A nanobody against vanillate O-demethylase ferredoxin subunit

The target is the vanillate O-demethylase ferredoxin subunit from Actinomycetes.

Target sequence: MSLFGEPFTAKCLKSQKTVEVEEGQSLLQALLDAGIDMDYSCEGGVCGTCVVPLVSGEVDHQDEFLMDDEHETHMTTCVSRGIGEIEIDV

Starting nanobody, numbered sequentially like the target: QVQLVESGGGLVQPRGSLRLSCAASGFSSSFYSMSWYRQAPGKEREMVSTIRIGLDEENYSDSVKGRFTISRDNAKNTVYLHMNSLKPEDTAVYYCNAESRSENPWGQGTQVTVSS

Folding the sequences together gives this model.
């Protein structure tokens, strides 16, 4: 188990990019590095500006913003991490 | 169970340097930040530096900016505090803290003493 999280893959369906998120790299940073425009504010998982639609895949949800039922269809990119491969609508 | 173990403290001369280590084990989920705090005798615990996943990865208190550097070694599950230009006012017990949604563990602390 990596201290700041295992690497994972995010398939970005709108941008048609596959983003490899490195060990200990946030999804938000990986998306910005790939040239995907992202909104963000607090980066702490509490404000909702980094929320994206989750189409498929398993996520370790670390935010304190989304309701439990919202975790089925959305994730935060600043603190939460995919497990293996996920698809997001960005 | 989560364990954070600090090491690297000791007695050092003014303007000297030390490297503190915080090794993590026993965690069942990852953390989105790790921080160094310190507590001098008779004072409240204060934040020294934080490293987190995200855009502003490293943060420092004003009292240590330019002198201390936080870094991480993901392969060793270890976070470091590189302390340079040490002053007697840096004398304190230094604590490591980690944060996730589910856990906020603390280490036992390591003593740093800067002789006057």
């Amino acid at each position: 188990m990596s201290l700041f999280g295992e690497p994972f893959t995010a398939k970005c369906l709108k941008s048609q990019k596959t983003v490899e998120v490195e060990e200990g790299q946030s999804l938000l940073q990986a998306l910005l590095d790939a040239g995907i425009d992202m909104d963000y504010s607090c980066e702490g998982g509490v404000c909702g500006t980094c929320v994206v639609p989750l189409v498929s895949g398993e996520v370790d949800h670390q935010d304190e913003f989304l309701m439990d039922d919202e975790h089925e269809t959305h994730m935060t990119t600043c603190v939460s991490r995919g497990i293996g491969e996920i698809e997001i609508d960005v | 169970q989560v364990q954070l173990v600090e090491s690297g403290g000791g007695l050092v001369q003014p303007r000297g340097s030390l490297r503190l280590s915080c090794a993590a084990s026993g965690f069942s989920s990852s953390f989105y930040s790790m921080s160094w705090y310190r507590q001098a005798p008779g004072k409240e615990r204060e934040m020294v530096s934080t490293i987190r996943i995200g855009l502003d990865e490293e943060n420092y208190s004003d009292s240590v900016k330019g002198r201390f550097t936080i870094s991480r070694d993901n392969a060793k599950n270890t976070v470091y505090l590189h302390m340079n230009s040490l002053k007697p006012e840096d004398t304190a017990v230094y604590y490591c803290n980690a944060e996730s949604r589910s856990e906020n563990p603390w280490g036992q602390g390591t003593q740093v003493t800067v002789s006057s």

All structures and binding outcomes here come from computation, not from measurement.

The first trial makes Arg52→Lys + Leu55→Tyr in CDR2 of the starting nanobody, the initial template. Both old residues hydrogen-bond to target Glu43, and Leu55 also nestles against target Leu28, Gln29, Leu32 and Tyr40. Predicted binding is weaker. Lys52 finds no lasting partner and Tyr55 engages only Gln29, suggesting that this largely hydrophobic patch suits leucine better.

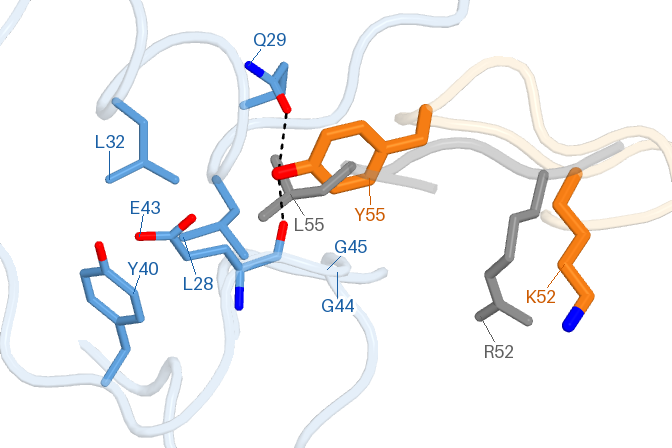
Arg52→Lys + Leu55→Tyr, with old side chains gray, new ones orange, and target residues, including Gln29 and Glu43, blue. In every panel, a dashed line is a polar contact in that particular model; the discussion ignores those that don't recur across predictions.

Trial 2 makes Phe31→Ile in CDR1, where phenylalanine rests on target Leu3 and their backbones share a hydrogen bond. Predicted affinity is lower, and no reliable complex emerges. Isoleucine could form the same backbone bond, so the missing ring or the added β-branching probably matters.

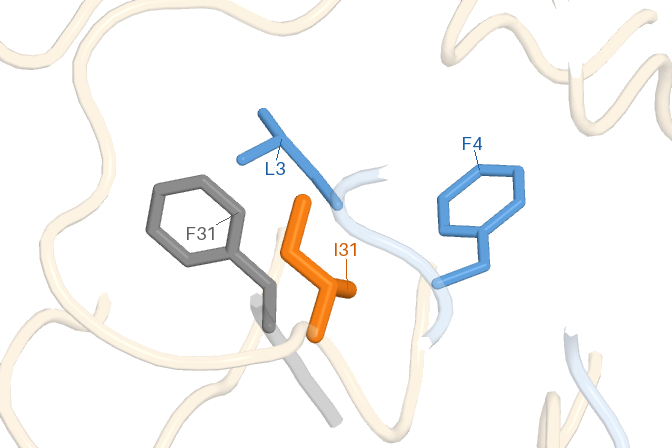
Phe31→Ile beside target Leu3 and Phe4.

Trial 3, Phe31→Gly + Tyr32→Phe, alters that Leu3 contact and the neighboring tyrosine, which lies against target Gln62 and Val79. Predicted binding is much weaker, with an uncertain pose. Glycine may loosen the loop, though the lost tyrosine hydroxyl could also contribute.

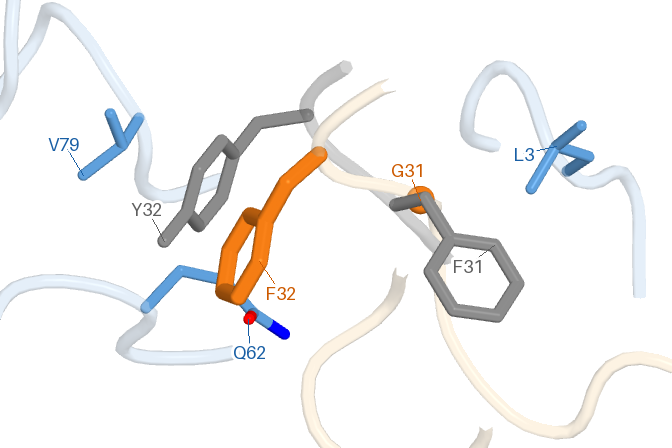
Phe31→Gly + Tyr32→Phe with target Leu3, Gln62 and Val79.

Trial 4 combines Ser29→Ile + Ser100→Thr, in CDR1 and CDR3. Both serines graze target Gln62, and Ser29 also brushes target Met1 and Asp60. Predicted affinity is far lower, and the binder cannot be placed reliably. Such light contacts do not explain the loss.

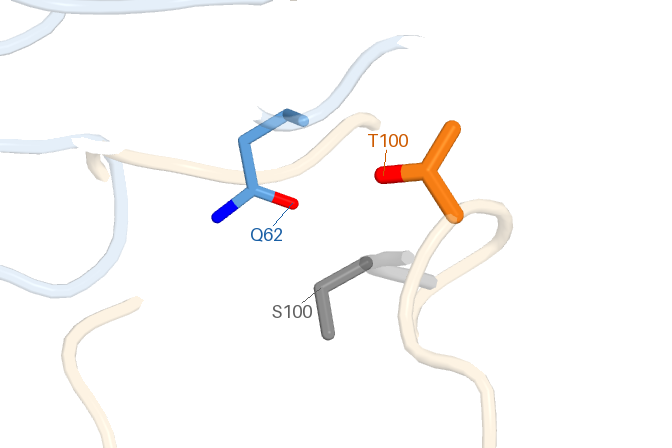
Ser100→Thr near target Gln62, overlaid on the template's pose.

In trial 5, Ser30→Asp + Ser33→Tyr replaces two CDR1 serines that touch target Phe4, the second only faintly. The result is much weaker predicted binding and no dependable pose. A charge or a bulky ring may be hard to accommodate beside Phe4.

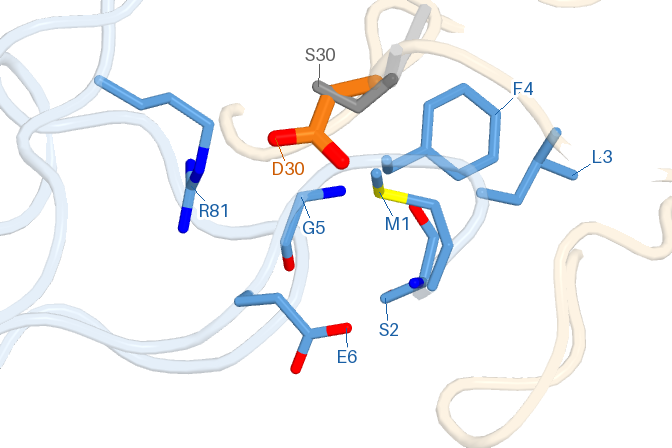
Ser30→Asp near target Leu3 and Phe4, overlaid on the template's pose.

Trial 6 is Tyr32→Ser + Ile53→Leu. Tyr32 meets target Gln62 and Val79, while Ile53 in CDR2 meets target Phe4, Gly24 and Ser26. Predicted affinity is lower and the arrangement uncertain. Losing the ring, reshaping the aliphatic side chain, or both could spoil the fit.

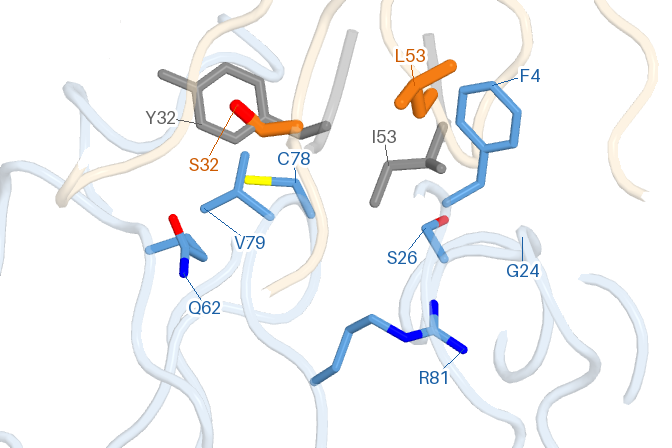
Tyr32→Ser + Ile53→Leu with target Phe4, Ser26, Gln62 and Val79.

Trial 7, Arg52→Lys + Leu55→Ser, revisits the arginine bonded to target Glu43 and the leucine on the patch around target Leu28. Predicted binding is weaker. Lys52 makes no stable contact and Ser55 only skims target Gly24. A new backbone bond from binder Gly54 to Gly24 apparently cannot replace the lost interactions.

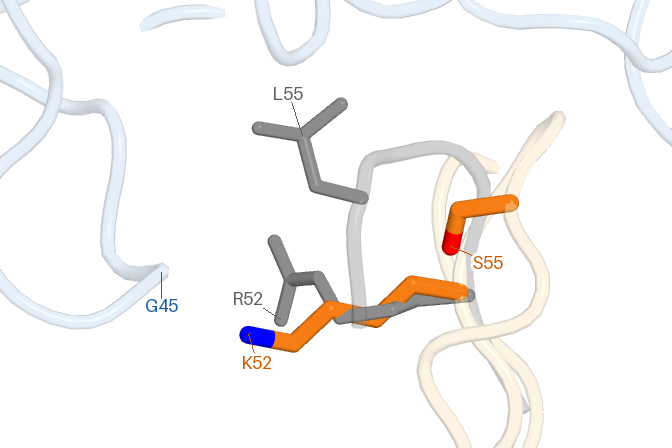
Arg52→Lys + Leu55→Ser near target Gly45, with the template overlaid on the new pose.

Trial 8 enlarges CDR1 with Ser29→Tyr + Tyr32→Trp. Ser29 lightly touches target Met1, Asp60 and Gln62, and Tyr32 covers target Gln62 and Val79. Predicted affinity is much lower. The pose is unresolved, so crowding is only a plausible explanation.

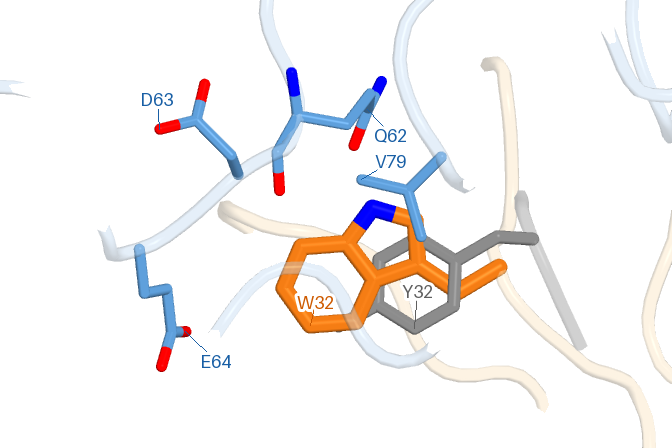
Tyr32→Trp near target Gln62 and Val79, overlaid on the template's pose.

Trial 9 makes Ser33→Thr + Gly54→Arg. Ser33 grazes target Phe4, and Gly54 grazes target Ser26, Gln29 and Glu43. Predicted binding is far weaker, without a trustworthy pose. The CDR2 turn may need glycine's small size and flexibility, although the threonine could share responsibility.

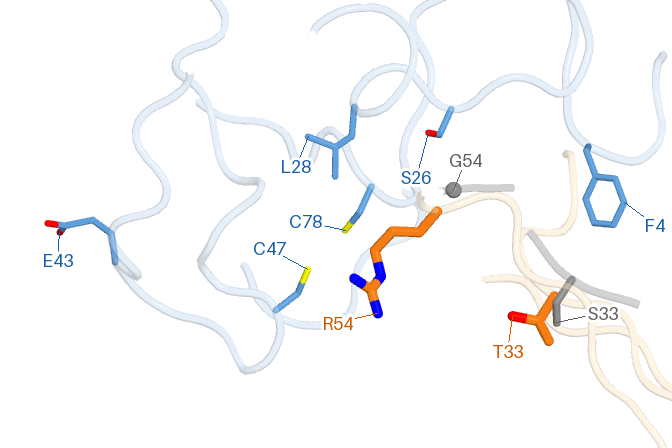
Ser33→Thr + Gly54→Arg with target Phe4, Ser26 and Glu43.

Trial 10 is Leu55→Trp + Arg101→Met. Leu55 occupies the target's Leu28 patch, while Arg101 in CDR3 hydrogen-bonds to target Gln62 and the Asp63 backbone. Much lower predicted affinity follows, with no clear placement. Tryptophan may be too large, and methionine removes a positive charge beside an acidic loop.

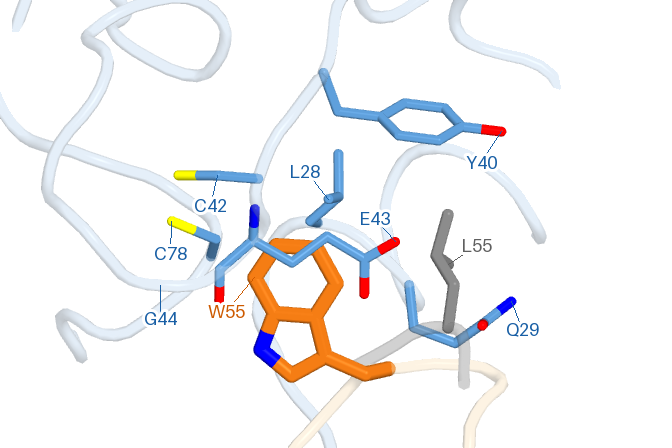
Leu55→Trp near target Leu28, Tyr40 and Glu43, overlaid on the template's pose.

Trial 11, Phe27→Tyr + Arg101→Phe, changes the same arginine and a CDR1 ring lying on target Met1, Ser2 and Leu3. Predicted binding is much weaker and the pose doubtful. A hydroxyl may be unwelcome among those hydrophobic side chains, and phenylalanine cannot reproduce arginine's side-chain hydrogen bonding.

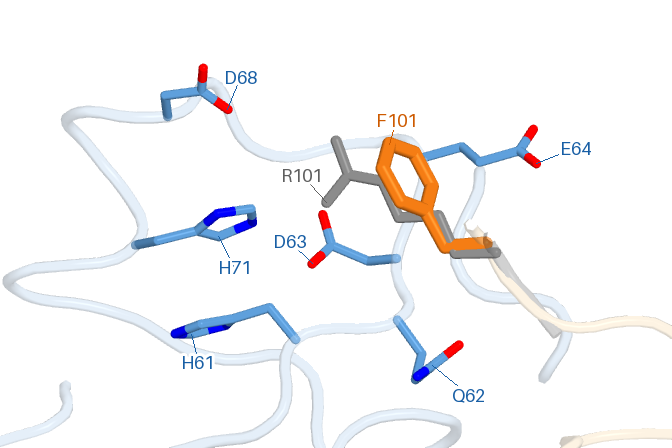
Arg101→Phe beside target Gln62, Asp63 and Glu64.

Trial 12 makes Phe27→Leu alone, at the same contact with the target's first three residues. Predicted affinity is higher, and this variant becomes the template. Leu27 keeps Met1 and Leu3 but gives up Ser2. A compact aliphatic group seems to fit these hydrophobic partners better than a ring.

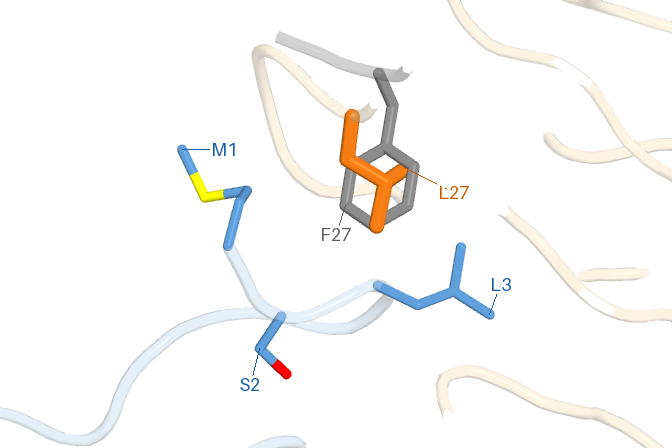
Phe27→Leu with target Met1, Ser2 and Leu3.

Trial 13 introduces Phe31→Tyr + Ser100→Arg, where Phe31 holds target Leu3 and Ser100 hardly reaches target Gln62. Predicted binding is stronger, and both mutations join the template. Tyr31 preserves the Leu3 interactions, while Arg100 lies against Gln62 and forms a salt bridge with target Asp60. That charge pair may outweigh lost framework packing on target Glu23 and Gly24, though neither mutation is tested alone.

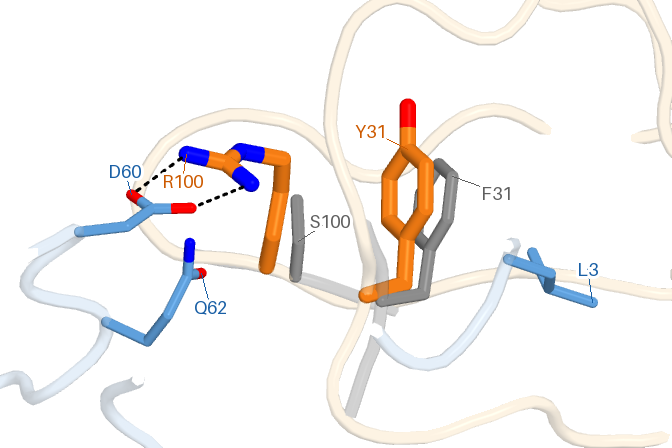
Phe31→Tyr + Ser100→Arg with target Leu3, Asp60 and Gln62.

In trial 14, Asp56→Ser removes a CDR2 negative charge close to target Glu43. Predicted affinity is essentially unchanged, so the template keeps Asp56. Ser56 just brushes Glu43, and binder Asn74 regains contact with target Glu23. The repulsion apparently costs little.

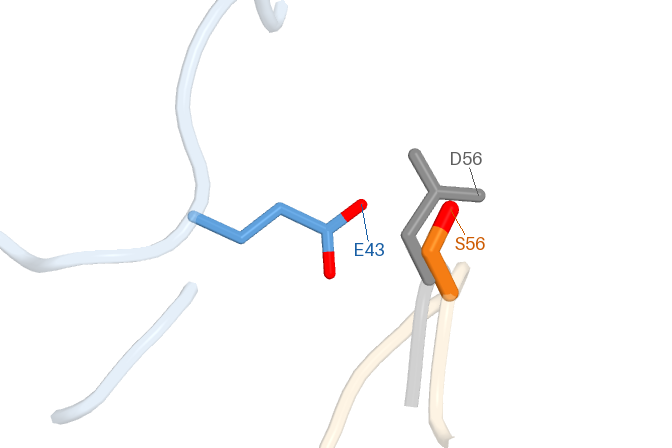
Asp56→Ser beside target Glu43.

Trial 15 makes Tyr31→Leu + Arg101→Tyr. Tyr31 holds target Leu3, and Arg101 contacts target Gln62 and, in this template, forms a salt bridge with target Asp68. Predicted binding is far weaker, with no reliable complex. The loss is consistent with a preference for a ring at 31, arginine at 101, or both.

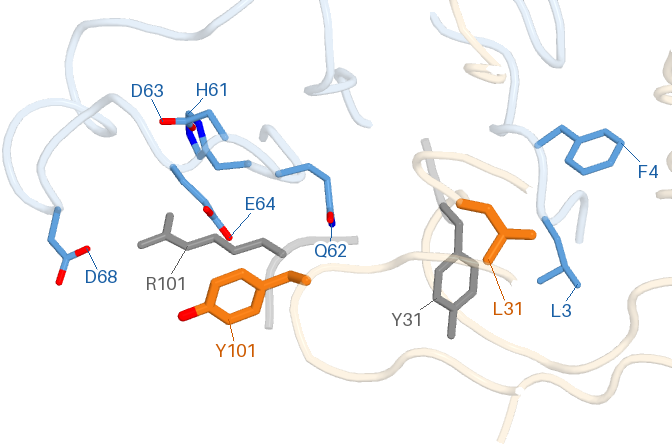
Tyr31→Leu + Arg101→Tyr with target Leu3, Gln62 and Asp68.

Trial 16, Leu27→Tyr + Asp56→Glu, replaces the leucine on target Met1 and Leu3 and lengthens the acid near target Glu43. Predicted affinity is much lower and the pose uncertain. Tyrosine at 27 is again suspect, but glutamate might also bring like charges closer.

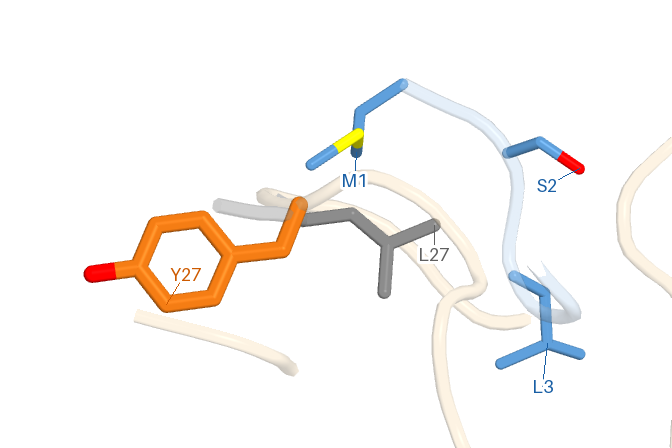
Leu27→Tyr near target Met1, Ser2 and Leu3, overlaid on the template's pose.

Trial 17 is Leu27→Met + Tyr31→Val, changing two residues that touch target Leu3. Predicted binding is much weaker, and no convincing pose is found. Valine may share isoleucine's shortcomings at 31, while methionine's effect cannot be separated.

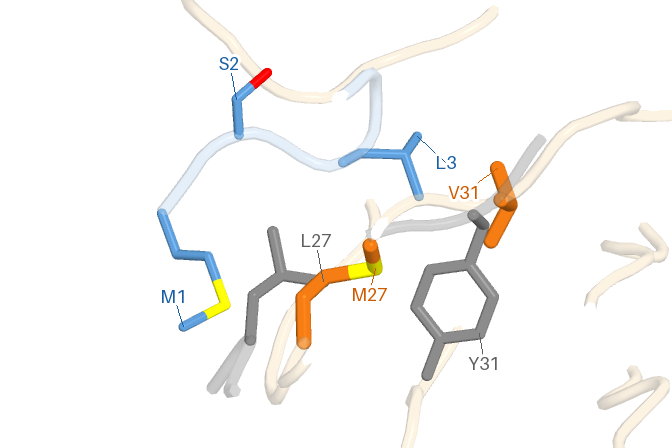
Leu27→Met + Tyr31→Val with target Met1, Ser2 and Leu3.

Trial 18 makes Arg52→His + Ser102→Tyr. Arg52 now only grazes target Glu43 and Gly44, and Ser102 in CDR3 has no lasting partner. Predicted affinity is higher, and both mutations are kept. Tyr102 rests on target Glu64, and His52 lightly touches target Cys78 and Val79. The backbones of binder Ile53 and Gly54 gain hydrogen bonds to target Ser26 as Ile53 leaves target Gly24, and binder Leu55 trades target Gln29 and Leu32 for Leu28. The gain may reflect the added CDR3 contact, a reseated CDR2, or both.

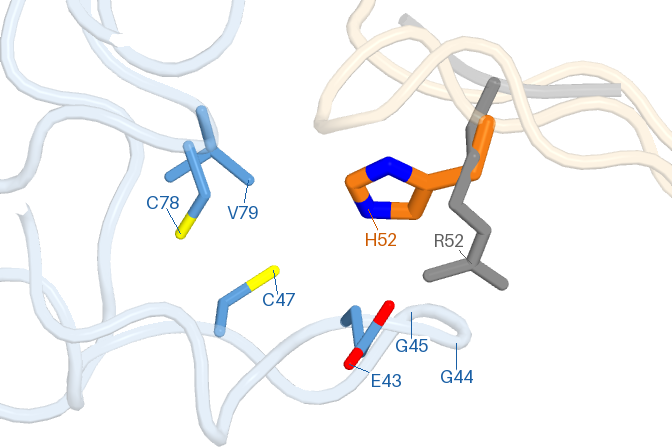
Arg52→His with target Glu43, Gly44, Cys78 and Val79.

The best design carries Phe27→Leu + Phe31→Tyr + Arg52→His + Ser100→Arg + Ser102→Tyr. Its predicted binding is much stronger than that of the starting nanobody, and its interface is modelled with confidence.

Final sequence: QVQLVESGGGLVQPRGSLRLSCAASGLSSSYYSMSWYRQAPGKEREMVSTIHIGLDEENYSDSVKGRFTISRDNAKNTVYLHMNSLKPEDTAVYYCNAERRYENPWGQGTQVTVSS

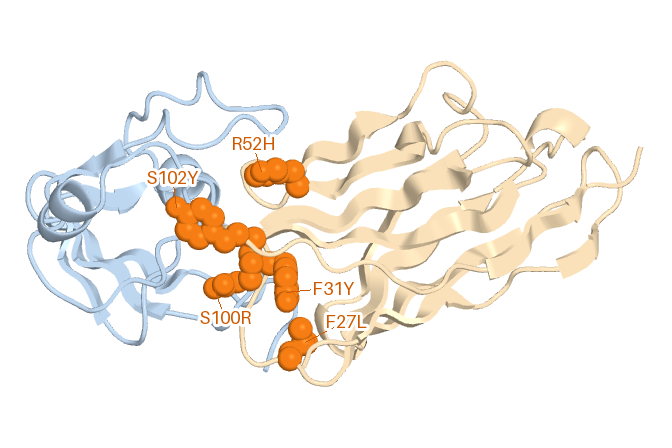
The final complex, with the target pale blue, the binder pale orange and the mutated side chains as orange spheres.

The predictions favor a binder that wraps the target's N-terminal Met1, Leu3 and Phe4 in hydrophobic groups. Leucine does best at binder position 27, and an aromatic ring at 31, whose backbone bonds to Leu3. Binder Ser30, Met34, Ile53 and the framework's Ala24, Arg72, Asn77 and Val79 complete this site. In CDR2, the favored design has backbone bonds to target Ser26 and a leucine at 55 against target Leu28 and Tyr40. The acidic target loop from Asp60 to Glu64 appears to want arginines at binder positions 100 and 101, flanked by tyrosines at 32 and 102.

The predictions disfavor aliphatic residues at 31, tyrosine at 27, larger side chains at 29, 30, 33 and 54, and replacement of Tyr32, Leu55 or Arg101. Apart from isoleucine at 31, these cautions rest on paired mutations, so each remains tentative for the individual position.